# Binding a helix and loop on an antibiotic biosynthesis monooxygenase

The site on this Sinimarinibacterium flocculans antibiotic biosynthesis monooxygenase posed a mixed chemical problem. An antibody Fv had to cover hydrophobic helical surface and an adjoining loop while accommodating the charged and polar groups scattered around them. Structures and effects all came from a prediction model's assessment of the interface, and nothing was measured in a laboratory.

Target: MTTRDYIEWAPFRVRSGVSEAQLLASSAALQEQFVARQAGFRTRELLRSADGQWVDLVRWDSREAAETAMAAVGTSAACQAYFVLLEPSDAAGGVVLFEPVAVYA

Starting Fv: VH: QVQLVQSGAEMKKPGSSVKVSCKASGGTSTFSAIDWVRQAPGQGLEWMGGIFVLLDTTKYAEKFQGRLTITADRATNTAYMELSSLRFEDTAIYYCARVYNRGFMFFFIAYWGQGTLVTVSS VL: DIVMTQSPLSLPVTPGEPASISCRSNQSLVSIVGLNYLNWYLQRPGQSPQVLIYFAEYRFPGVPDRFSGSGSGTDFTLKISRVEAEDVGVYYCMQSLQGPYTFGPGTKVDIK

Predicted structure:
């Protein structure tokens, strides 16, 4: 049986007045100081659509790894510094967790 | 365009319980954080507690600990509060509210339901 | 618990004129990254509260730019540059730094 990554899909828009350079600098700090240190972290990609929708796409070893990291977010200065740059919008929703059902290569 | 629609007004007697529902629409419900806030007649707003739906994790203001239960049903995008051992001073409008959050980092209450009047009288 | 106070508690206004509401906390609302967890809500008569300002100074999407927030630490101000008739209601500040979340007592804004 093939172990599948557990996928975190975290959409957002950037607050007015925040530059892409500011976002990327904070994203890099977030990666180094928090995300890469979480048990079960595999990969992270920061994605952007043509209309200014962003997504943090994170792959984890397991559902438990993703949920543990999500709980640890609440005490992270790096997470707070990153999240303050984002626009509060429930239209983009909160974080969604996916189980990959099939993978093609 | 999050909308929160609450169940209708309730008339209750002292010592009974009330259960208020809050159905969410719009947005993504998997990581919904729902708070409950009440407002007694002519009074200000009082935070009661909340639920982080994905992890079924609840927090309660100490004054309500033991009497308040907050639950959620992800299949129907509905949160509930149940307040037991009702007293006359529990007469209030009860609001559910959607919290803006990222994981366990909770920022502020962003959207409010229409409110549910609960009247406790003999 | 963090205690929130507001002044004035009642604010009669004339349409077209500015208004200013003060909010104070008994503890600093500043996070370790310098973010103030102070939020402002308006409750119009017969309506649910609605968010106006978050993190002390940012307008929630769709809030008119006549509303502005300022302050840091324990002292905060909401300003309305030109009061309109639809601005009547009760204004609450609220801290969301730590549980239990607490609201100020409210400032009732009314037309003279």
């Amino acid at each position: 049986m093939t172990t599948r990554d557990y996928i975190e899909w975290a959409p957002f828009r950037v607050r007015s007045g925040v530059s892409e350079a500011q976002l990327l600098a904070s994203s890099a700090a977030l990666q180094e100081q928090f995300v890469a240190r979480q048990a079960g972290f595999r990969t992270r990609e920061l994605l952007r659509s043509a209309d200014g929708q962003w997504v943090d796409l994170v792959r984890w070893d397991s559902r438990e790894a993703a949920e543990t990291a999500m709980a640890a977010v609440g005490t992270s200065a790096a997470c707070q510094a990153y999240f303050v740059l984002l626009e509060p919008s429930d239209a983009a929703g909160g974080v969604v967790l996916f189980e990959p059902v099939a993978v093609y290569a | 365009q999050v909308q929160l629609v609450q169940s209708g007004a309730e008339m209750k007697k002292p010592g009974s319980s009330v259960k208020v529902s809050c159905k969410a629409s719009g947005g993504t419900s998997t990581f919904s954080a729902i708070d409950w806030v009440r407002q007694a007649p002519g009074q200000g707003l009082e935070w009661m507690g909340g639920i982080f739906v994905l992890l079924d994790t609840t927090k309660y203001a100490e004054k309500f600990q033991g009497r308040l239960t907050i639950t959620a049903d992800r299949a129907t995008n509905t949160a509930y509060m149940e307040l037991s051992s009702l007293r006359f001073e529990d007469t209030a409008i009860y609001y559910c509210a959607r919290v803006y959050n990222r994981g366990f980092m909770f920022f502020f209450i962003a959207y409010w339901g229409q409110g549910t009047l609960v009247t406790v009288s003999s | 618990d963090i205690v929130m106070t507001q002044s004035p508690l009642s604010l009669p206004v004339t349409p077209g004129e500015p208004a200013s509401i003060s909010c104070r906390s008994n503890q600093s609302l500043v996070s370790i990254v310098g973010l103030n967890y102070l939020n402002w809500y308006l409750q119009r008569p017969g309506q649910s509260p609605q968010v106006l300002i978050y993190f002390a100074e940012y307008r929630f999407p769709g809030v008119p730019d006549r509303f502005s927030g300022s302050g840091s630490g324990t002292d905060f101000t909401l300003k309305i540059s030109r009061v309109e008739a639809e601005d009547v209601g009760v204004y609450y500040c609220m801290q969301s730094l730590q549980g239990p979340y607490t609201f100020g007592p409210g400032t009732k804004v009314d037309i003279k």

Numbering runs sequentially along each chain, without an antibody scheme. Binder residues are labelled VH or VL, and unlabelled residues belong to the target. Each design was built on and compared with the current lead, initially the starting Fv.

## VH L54P + VH F108Q

VH Leu54 lay against Met70, and VH Phe108 against Pro88. Replacing both was predicted to weaken binding greatly, and no reliable pose emerged. Proline may have distorted CDR-H2, or glutamine may have covered Pro88 poorly.

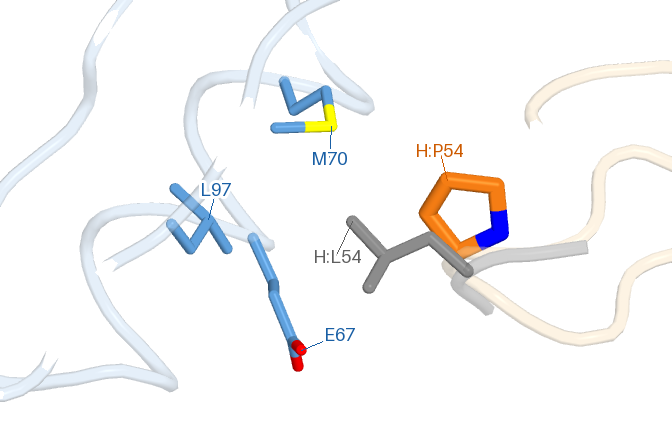
VH L54P, overlaid on the earlier pose near Glu67, Met70 and Leu97, with the old side chain gray, the new one orange and target residues blue. Throughout, dashed lines are the polar contacts of just the one model drawn; a bond that most other predictions lack is treated as absent in the text.

## VH Y100I

VH Tyr100, in CDR-H3, packed on Pro88. The isoleucine design was a poorer predicted binder. It still touched Pro88, and VH Ser29 gained contact with Gly94, but a branched aliphatic group probably matched the proline less well than a flat aromatic face.

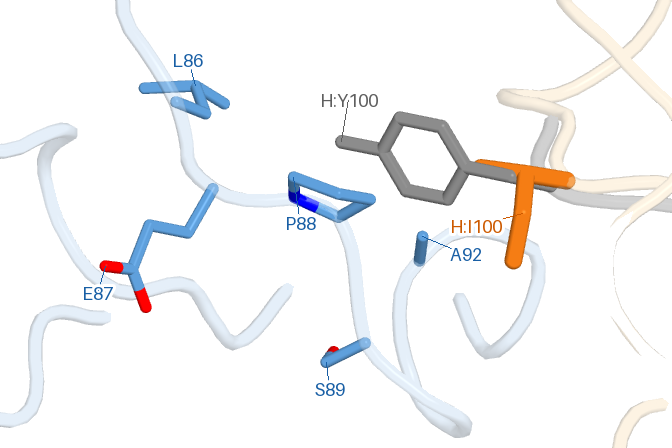
VH Y100I beside Leu86, Glu87, Pro88, Ser89 and Ala92.

## VH R98V + VL P61T

VH Arg98 only grazed Gly94, while VL Pro61 rested on Glu87. Predicted binding was essentially unchanged, so the current lead stayed. VH Val98 packed on Ala91 and Ala92, and VL Thr61 hydrogen-bonded to Glu87 and touched Ser89. These gains may have been offset as VH Phe31 left Leu97 and VH Tyr111 left Asp90.

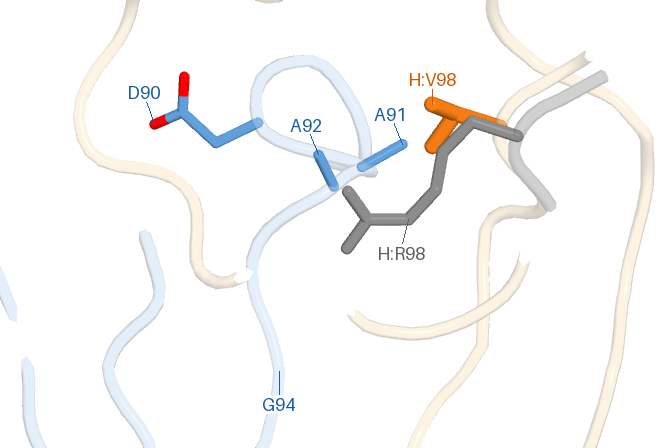
VH R98V near Asp90, Ala91, Ala92 and Gly94.

## VH F31M + VH F104Y

VH Phe31, in CDR-H1, spanned Met70 and the stretch from Gly94 to Leu97. VH Phe104 touched Ala71 and made a backbone-to-backbone hydrogen bond with Met70. The calculation favored the pair, which became the current lead.

VH Met31 touched just Met70 and Val95, VH Tyr104 preserved its predecessor's contacts, and VH Leu55 reached Ala71. Flexible methionine may have let neighboring loops settle, though neither mutation was tested alone.

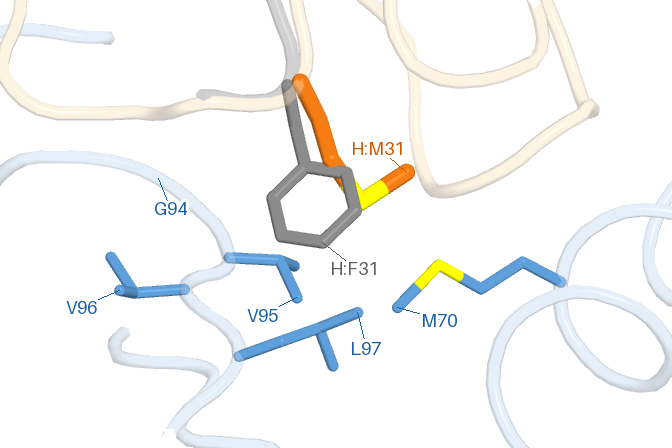
VH F31M among Met70, Gly94, Val95, Val96 and Leu97.

## VL L35Q

VL Leu35, in CDR-L1, packed on Val84. Glutamine was predicted to strengthen binding and was carried forward. It retained the Val84 contact, while VL Tyr58 gained a hydrogen bond to Arg15. A small adjustment of the light-chain loops may have helped, but the contacts did not show why glutamine was preferred.

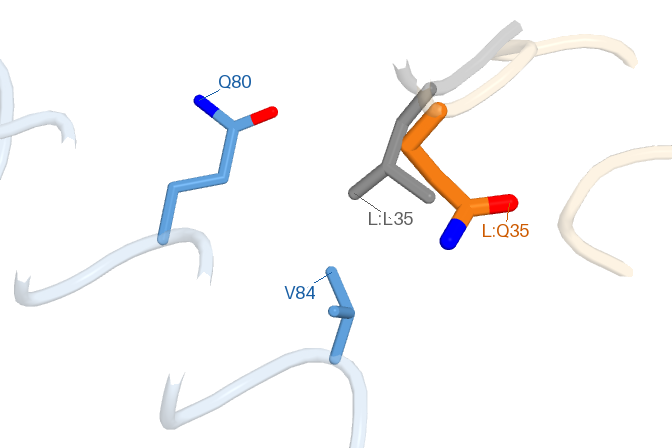
VL L35Q beside Gln80 and Val84.

## VH N101V + VL Y58E

VH Asn101 brushed Ala92 and Gly93, and VL Tyr58 both packed on and hydrogen-bonded to Arg15. This design was a much poorer predicted binder.

VL Glu58 formed a salt bridge with Arg15, and VH Val101 remained marginal to the interface. However, VL Tyr37 lost its packing and hydrogen bond with Gln80, and VH Met105 left Cys79. The new charge pair apparently could not compensate for disruption along the helix.

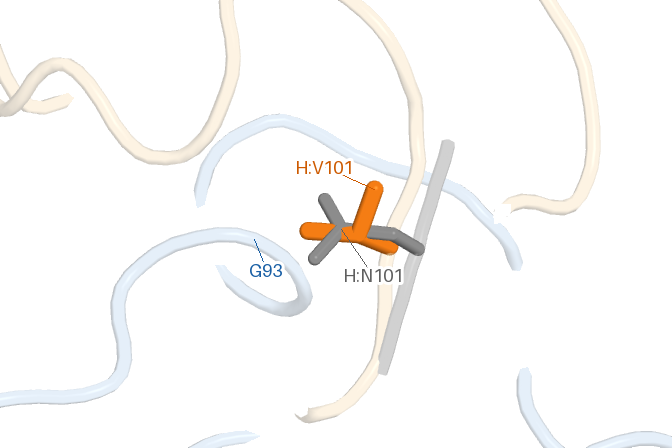
VH N101V near Gly93.

## VH R102Y

VH Arg102 hydrogen-bonded to the backbone of Pro11 and lay against Phe83. Tyrosine was predicted to destabilize the complex. It hydrogen-bonded to Glu8 instead and packed on Val73, Phe83 and Val95, so broader contact was not enough. Arginine probably fitted better because it combines a long nonpolar stem with a tip that can donate to a backbone carbonyl.

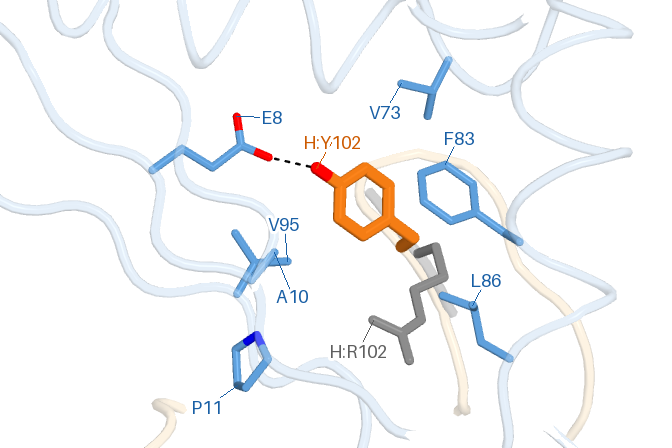
VH R102Y among Glu8, Ala10, Pro11, Val73, Phe83, Leu86 and Val95.

## VH Y104A + VL I32E

VH Tyr104 touched Ala71 and bonded to Met70 through its backbone, while VL Ile32 sat on Ala77. The result was a better predicted binder and became the current lead.

VH Ala104 and VL Glu32 kept all those contacts. The ring at VH 104 thus appeared dispensable, as suits a position that bonds through its main chain. The contacts explained neither the gain nor which mutation supplied it.

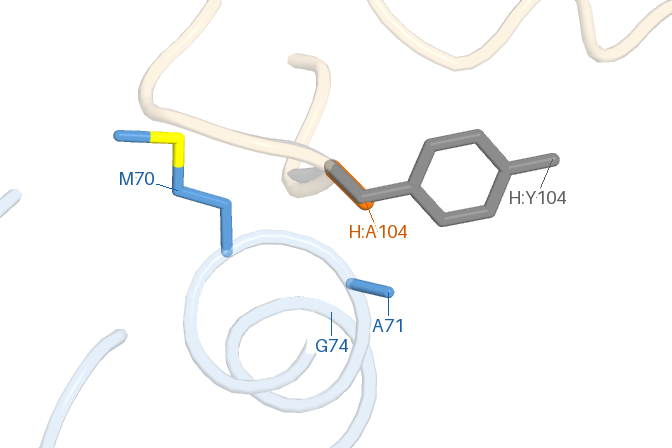
VH Y104A beside Met70, Ala71 and Gly74.

## VH R102L + VH F107L

VH Arg102 and VH Phe107 both packed on Phe83, with the arginine also bonding to Pro11. The calculation strongly disfavored the double leucine design. VH Leu102 still touched Phe83 but could not make the hydrogen bond, and VH Leu107 had no stable target contact. Losing the polar anchor and the aromatic packing together probably outweighed a new backbone hydrogen bond between VH Gln1 and Asp90.

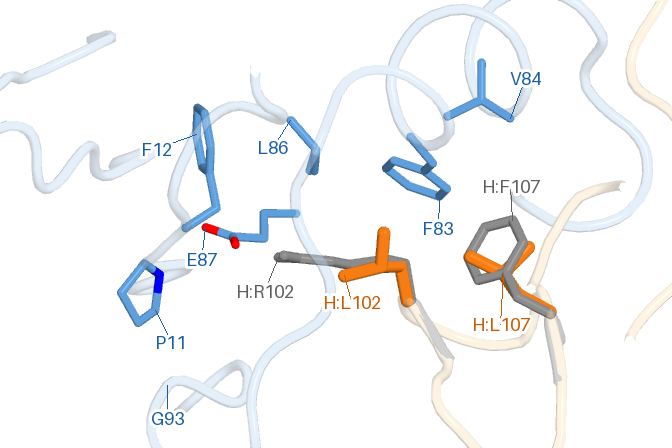
VH R102L + VH F107L near Pro11, Phe12, Phe83, Val84, Leu86, Glu87 and Gly93.

## VH F108T + VL Y58H

VH Phe108 covered Pro88, and VL Tyr58 engaged Arg15. These mutations were predicted to weaken binding. VH Thr108 made no lasting target contact, and VL His58 only skimmed Arg15 and Val84. The VH Arg102 bond to Pro11 also disappeared, as did some CDR-L1 packing. Either smaller side chain may have loosened the fit.

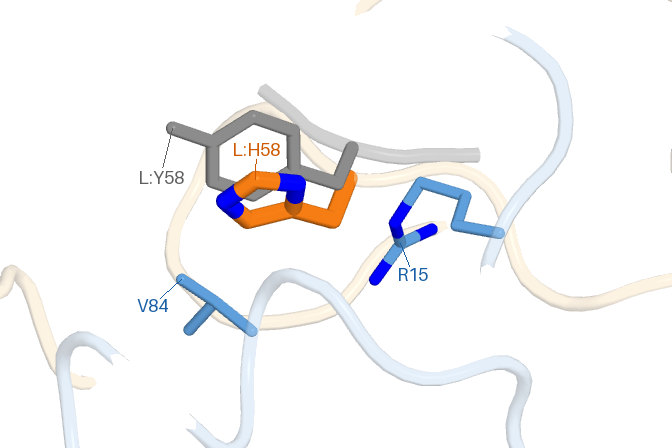
VL Y58H near Arg15 and Val84, with the old binder overlaid on the new pose.

## VH R102V + VH Y111N

VH Arg102 linked Pro11 and Phe83, while VH Tyr111 lay against Asp90. Predicted binding became much weaker, and the pose shifted.

VH Val102 touched Phe83 and Pro88 without bonding to Pro11, and VH Asn111 disengaged. VH Met31 left Met70 and Val95 as new contacts formed at Asp90 and Ala92. Loss of the arginine was the likelier cause, given the result with VH R102Y, though this pair did not isolate it.

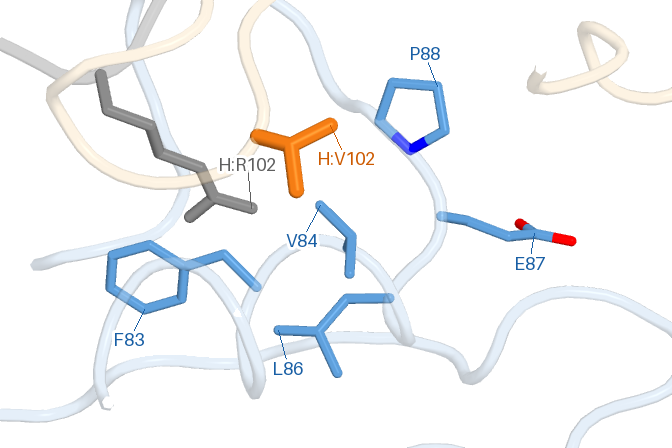
VH R102V near Phe83, Val84, Leu86, Glu87 and Pro88, with the old binder overlaid on the new pose.

## VH Y100V

VH Tyr100 still rested on Pro88 in the current lead. Valine was predicted to destabilize the complex severely. Like isoleucine, it kept the contact, which suggested that hydrophobicity alone was insufficient and that the ring's breadth or shape mattered.

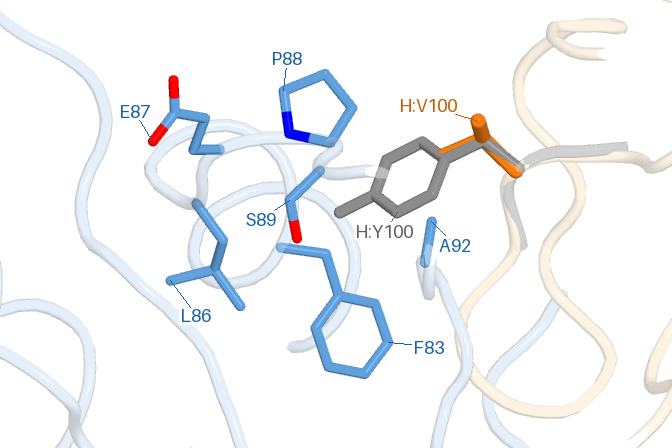
VH Y100V among Phe83, Leu86, Glu87, Pro88, Ser89 and Ala92.

## VL Q35V + VL Y58L

VL Gln35 touched Val84, and VL Tyr58 packed on and bonded to Arg15. The calculation rated this design about level with the current lead, which was retained. VL Val35 and VL Leu58 both preserved the packing. Unless the mutations offset each other, neither the glutamine's amide nor the hydrogen bond to Arg15 was essential.

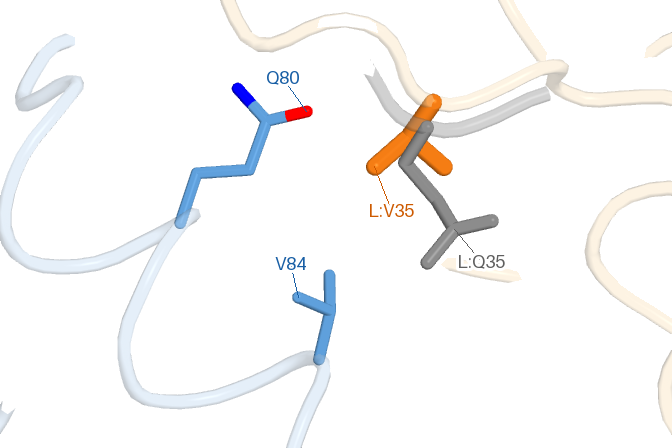
VL Q35V beside Gln80 and Val84.

## VH L55M + VH F107P

VH Leu55 lay on Glu67 and Ala71, and VH Phe107 on Phe83. The pair was predicted to weaken binding sharply. VH Met55 kept only Glu67, VH Pro107 made no persistent target contact, and VH Met31 left Met70 and Val95. Although VH Met105 reached Phe83, it lost Cys79. Proline may have both removed useful aromatic packing and reshaped CDR-H3.

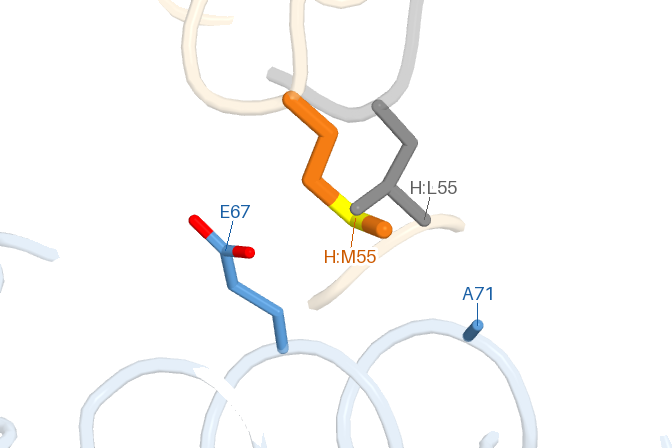
VH L55M beside Glu67 and Ala71.

## VH F107Y + VL Y58F

VH Phe107 packed on Phe83, while VL Tyr58 lay along Arg15 and hydrogen-bonded to it. Adding a hydroxyl to one ring and removing it from the other gave a far poorer predicted binder.

Both rings kept their packing partners, but the hydrogen bonds to Arg15 and Pro11 vanished, along with the VH Met31 contacts. Since leucine had been tolerated at VL 58 in another pair, suspicion fell on VH Tyr107, whose hydroxyl may have been hard to accommodate.

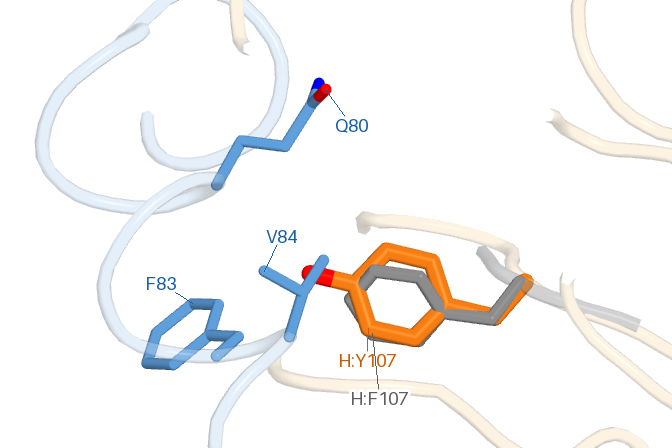
VH F107Y near Gln80, Phe83 and Val84.

## VH L54E + VH Y111S

VH Leu54 by then only brushed Arg63, Glu67 and Met70, and VH Tyr111 touched Asp90. Predicted binding hardly moved, and the mutations were not kept. VH Glu54 packed on Met70, and VH Ser111 still reached Asp90. VH Phe52 also met Met70, perhaps compensating as VH Met31 withdrew from Met70 and Val95.

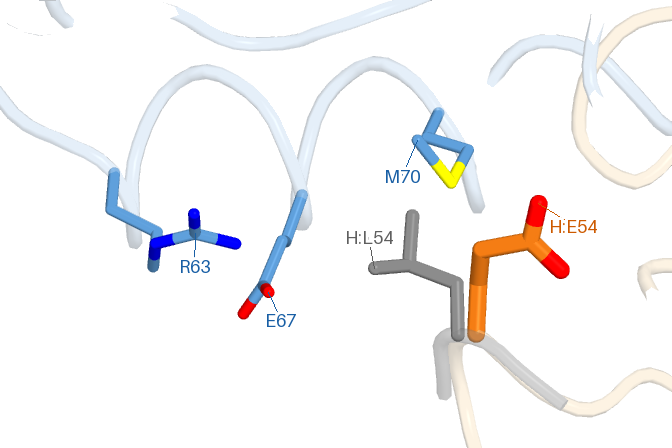
VH L54E near Arg63, Glu67 and Met70.

## VH S32N + VH Y111F

VH Ser32 grazed Ala92, and VH Tyr111 rested on Asp90. This design was neither favored nor disfavored by the calculation, leaving the current lead in place. Neither new residue held a steady target contact, suggesting that both positions were peripheral. VH Arg102 also lost its Pro11 bond, so that bond alone could not explain the apparent preference for arginine.

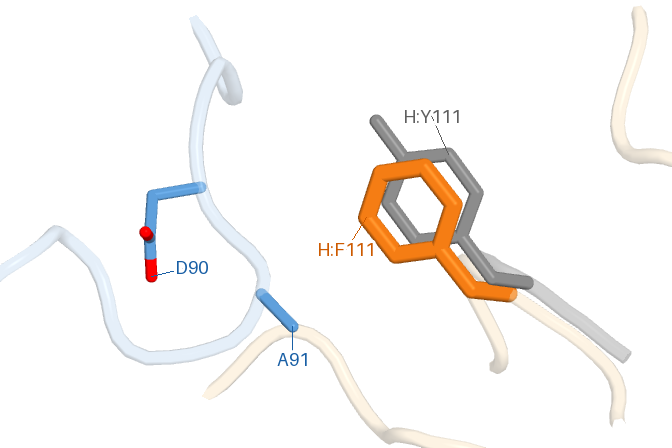
VH Y111F near Asp90 and Ala91.

## The best design and what the target wanted

The best design came from VH Y104A + VL I32E. Relative to the start it carried VH F31M + VH F104A + VL I32E + VL L35Q, and it was a far better predicted binder with a confidently modelled interface.

Best Fv: VH: QVQLVQSGAEMKKPGSSVKVSCKASGGTSTMSAIDWVRQAPGQGLEWMGGIFVLLDTTKYAEKFQGRLTITADRATNTAYMELSSLRFEDTAIYYCARVYNRGAMFFFIAYWGQGTLVTVSS VL: DIVMTQSPLSLPVTPGEPASISCRSNQSLVSEVGQNYLNWYLQRPGQSPQVLIYFAEYRFPGVPDRFSGSGSGTDFTLKISRVEAEDVGVYYCMQSLQGPYTFGPGTKVDIK

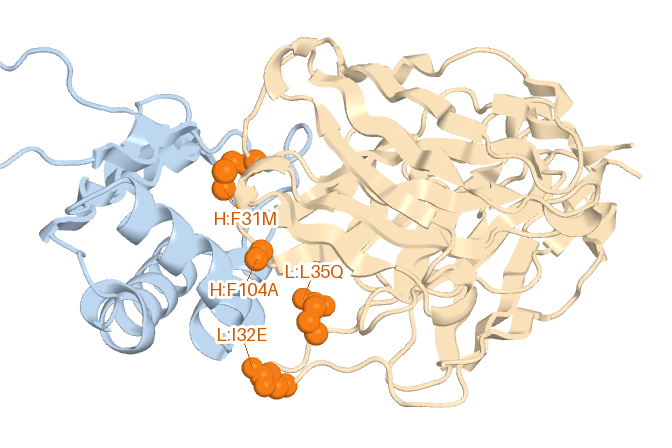
The whole complex, with the target pale blue, the binder pale orange and side chains that differ from the start as orange spheres.

The predictions favored preserving the CDR-H3 residues around Phe83 and Pro88. Single mutations gave the clearest support to tyrosine at VH 100, against Pro88, and arginine at VH 102, reaching across Phe83 to Pro11. Phenylalanine also appeared preferred at VH 107 and VH 108, although that evidence came only from paired mutations.

Along the helices, the best design used VH Met105 against Val73, Gly74, Cys79 and Gln80, with VL Ser31 and VL Tyr37 hydrogen-bonding to Gln80. These positions were never varied. Alanine sufficed at VH 104, where the backbone bonded to Met70, and glutamine was favored over leucine at VL 35 beside Val84. Methionine at VH 31 and glutamate at VL 32 were each favored only as part of a pair, while VH 111 appeared permissive.

The calculations argued against small branched residues at VH 100, replacing VH Arg102, and even conservative changes at VH 107. Both designs that introduced a loop proline also fared badly. An added salt bridge or broader packing brought no predicted gain when established contacts were lost along the way.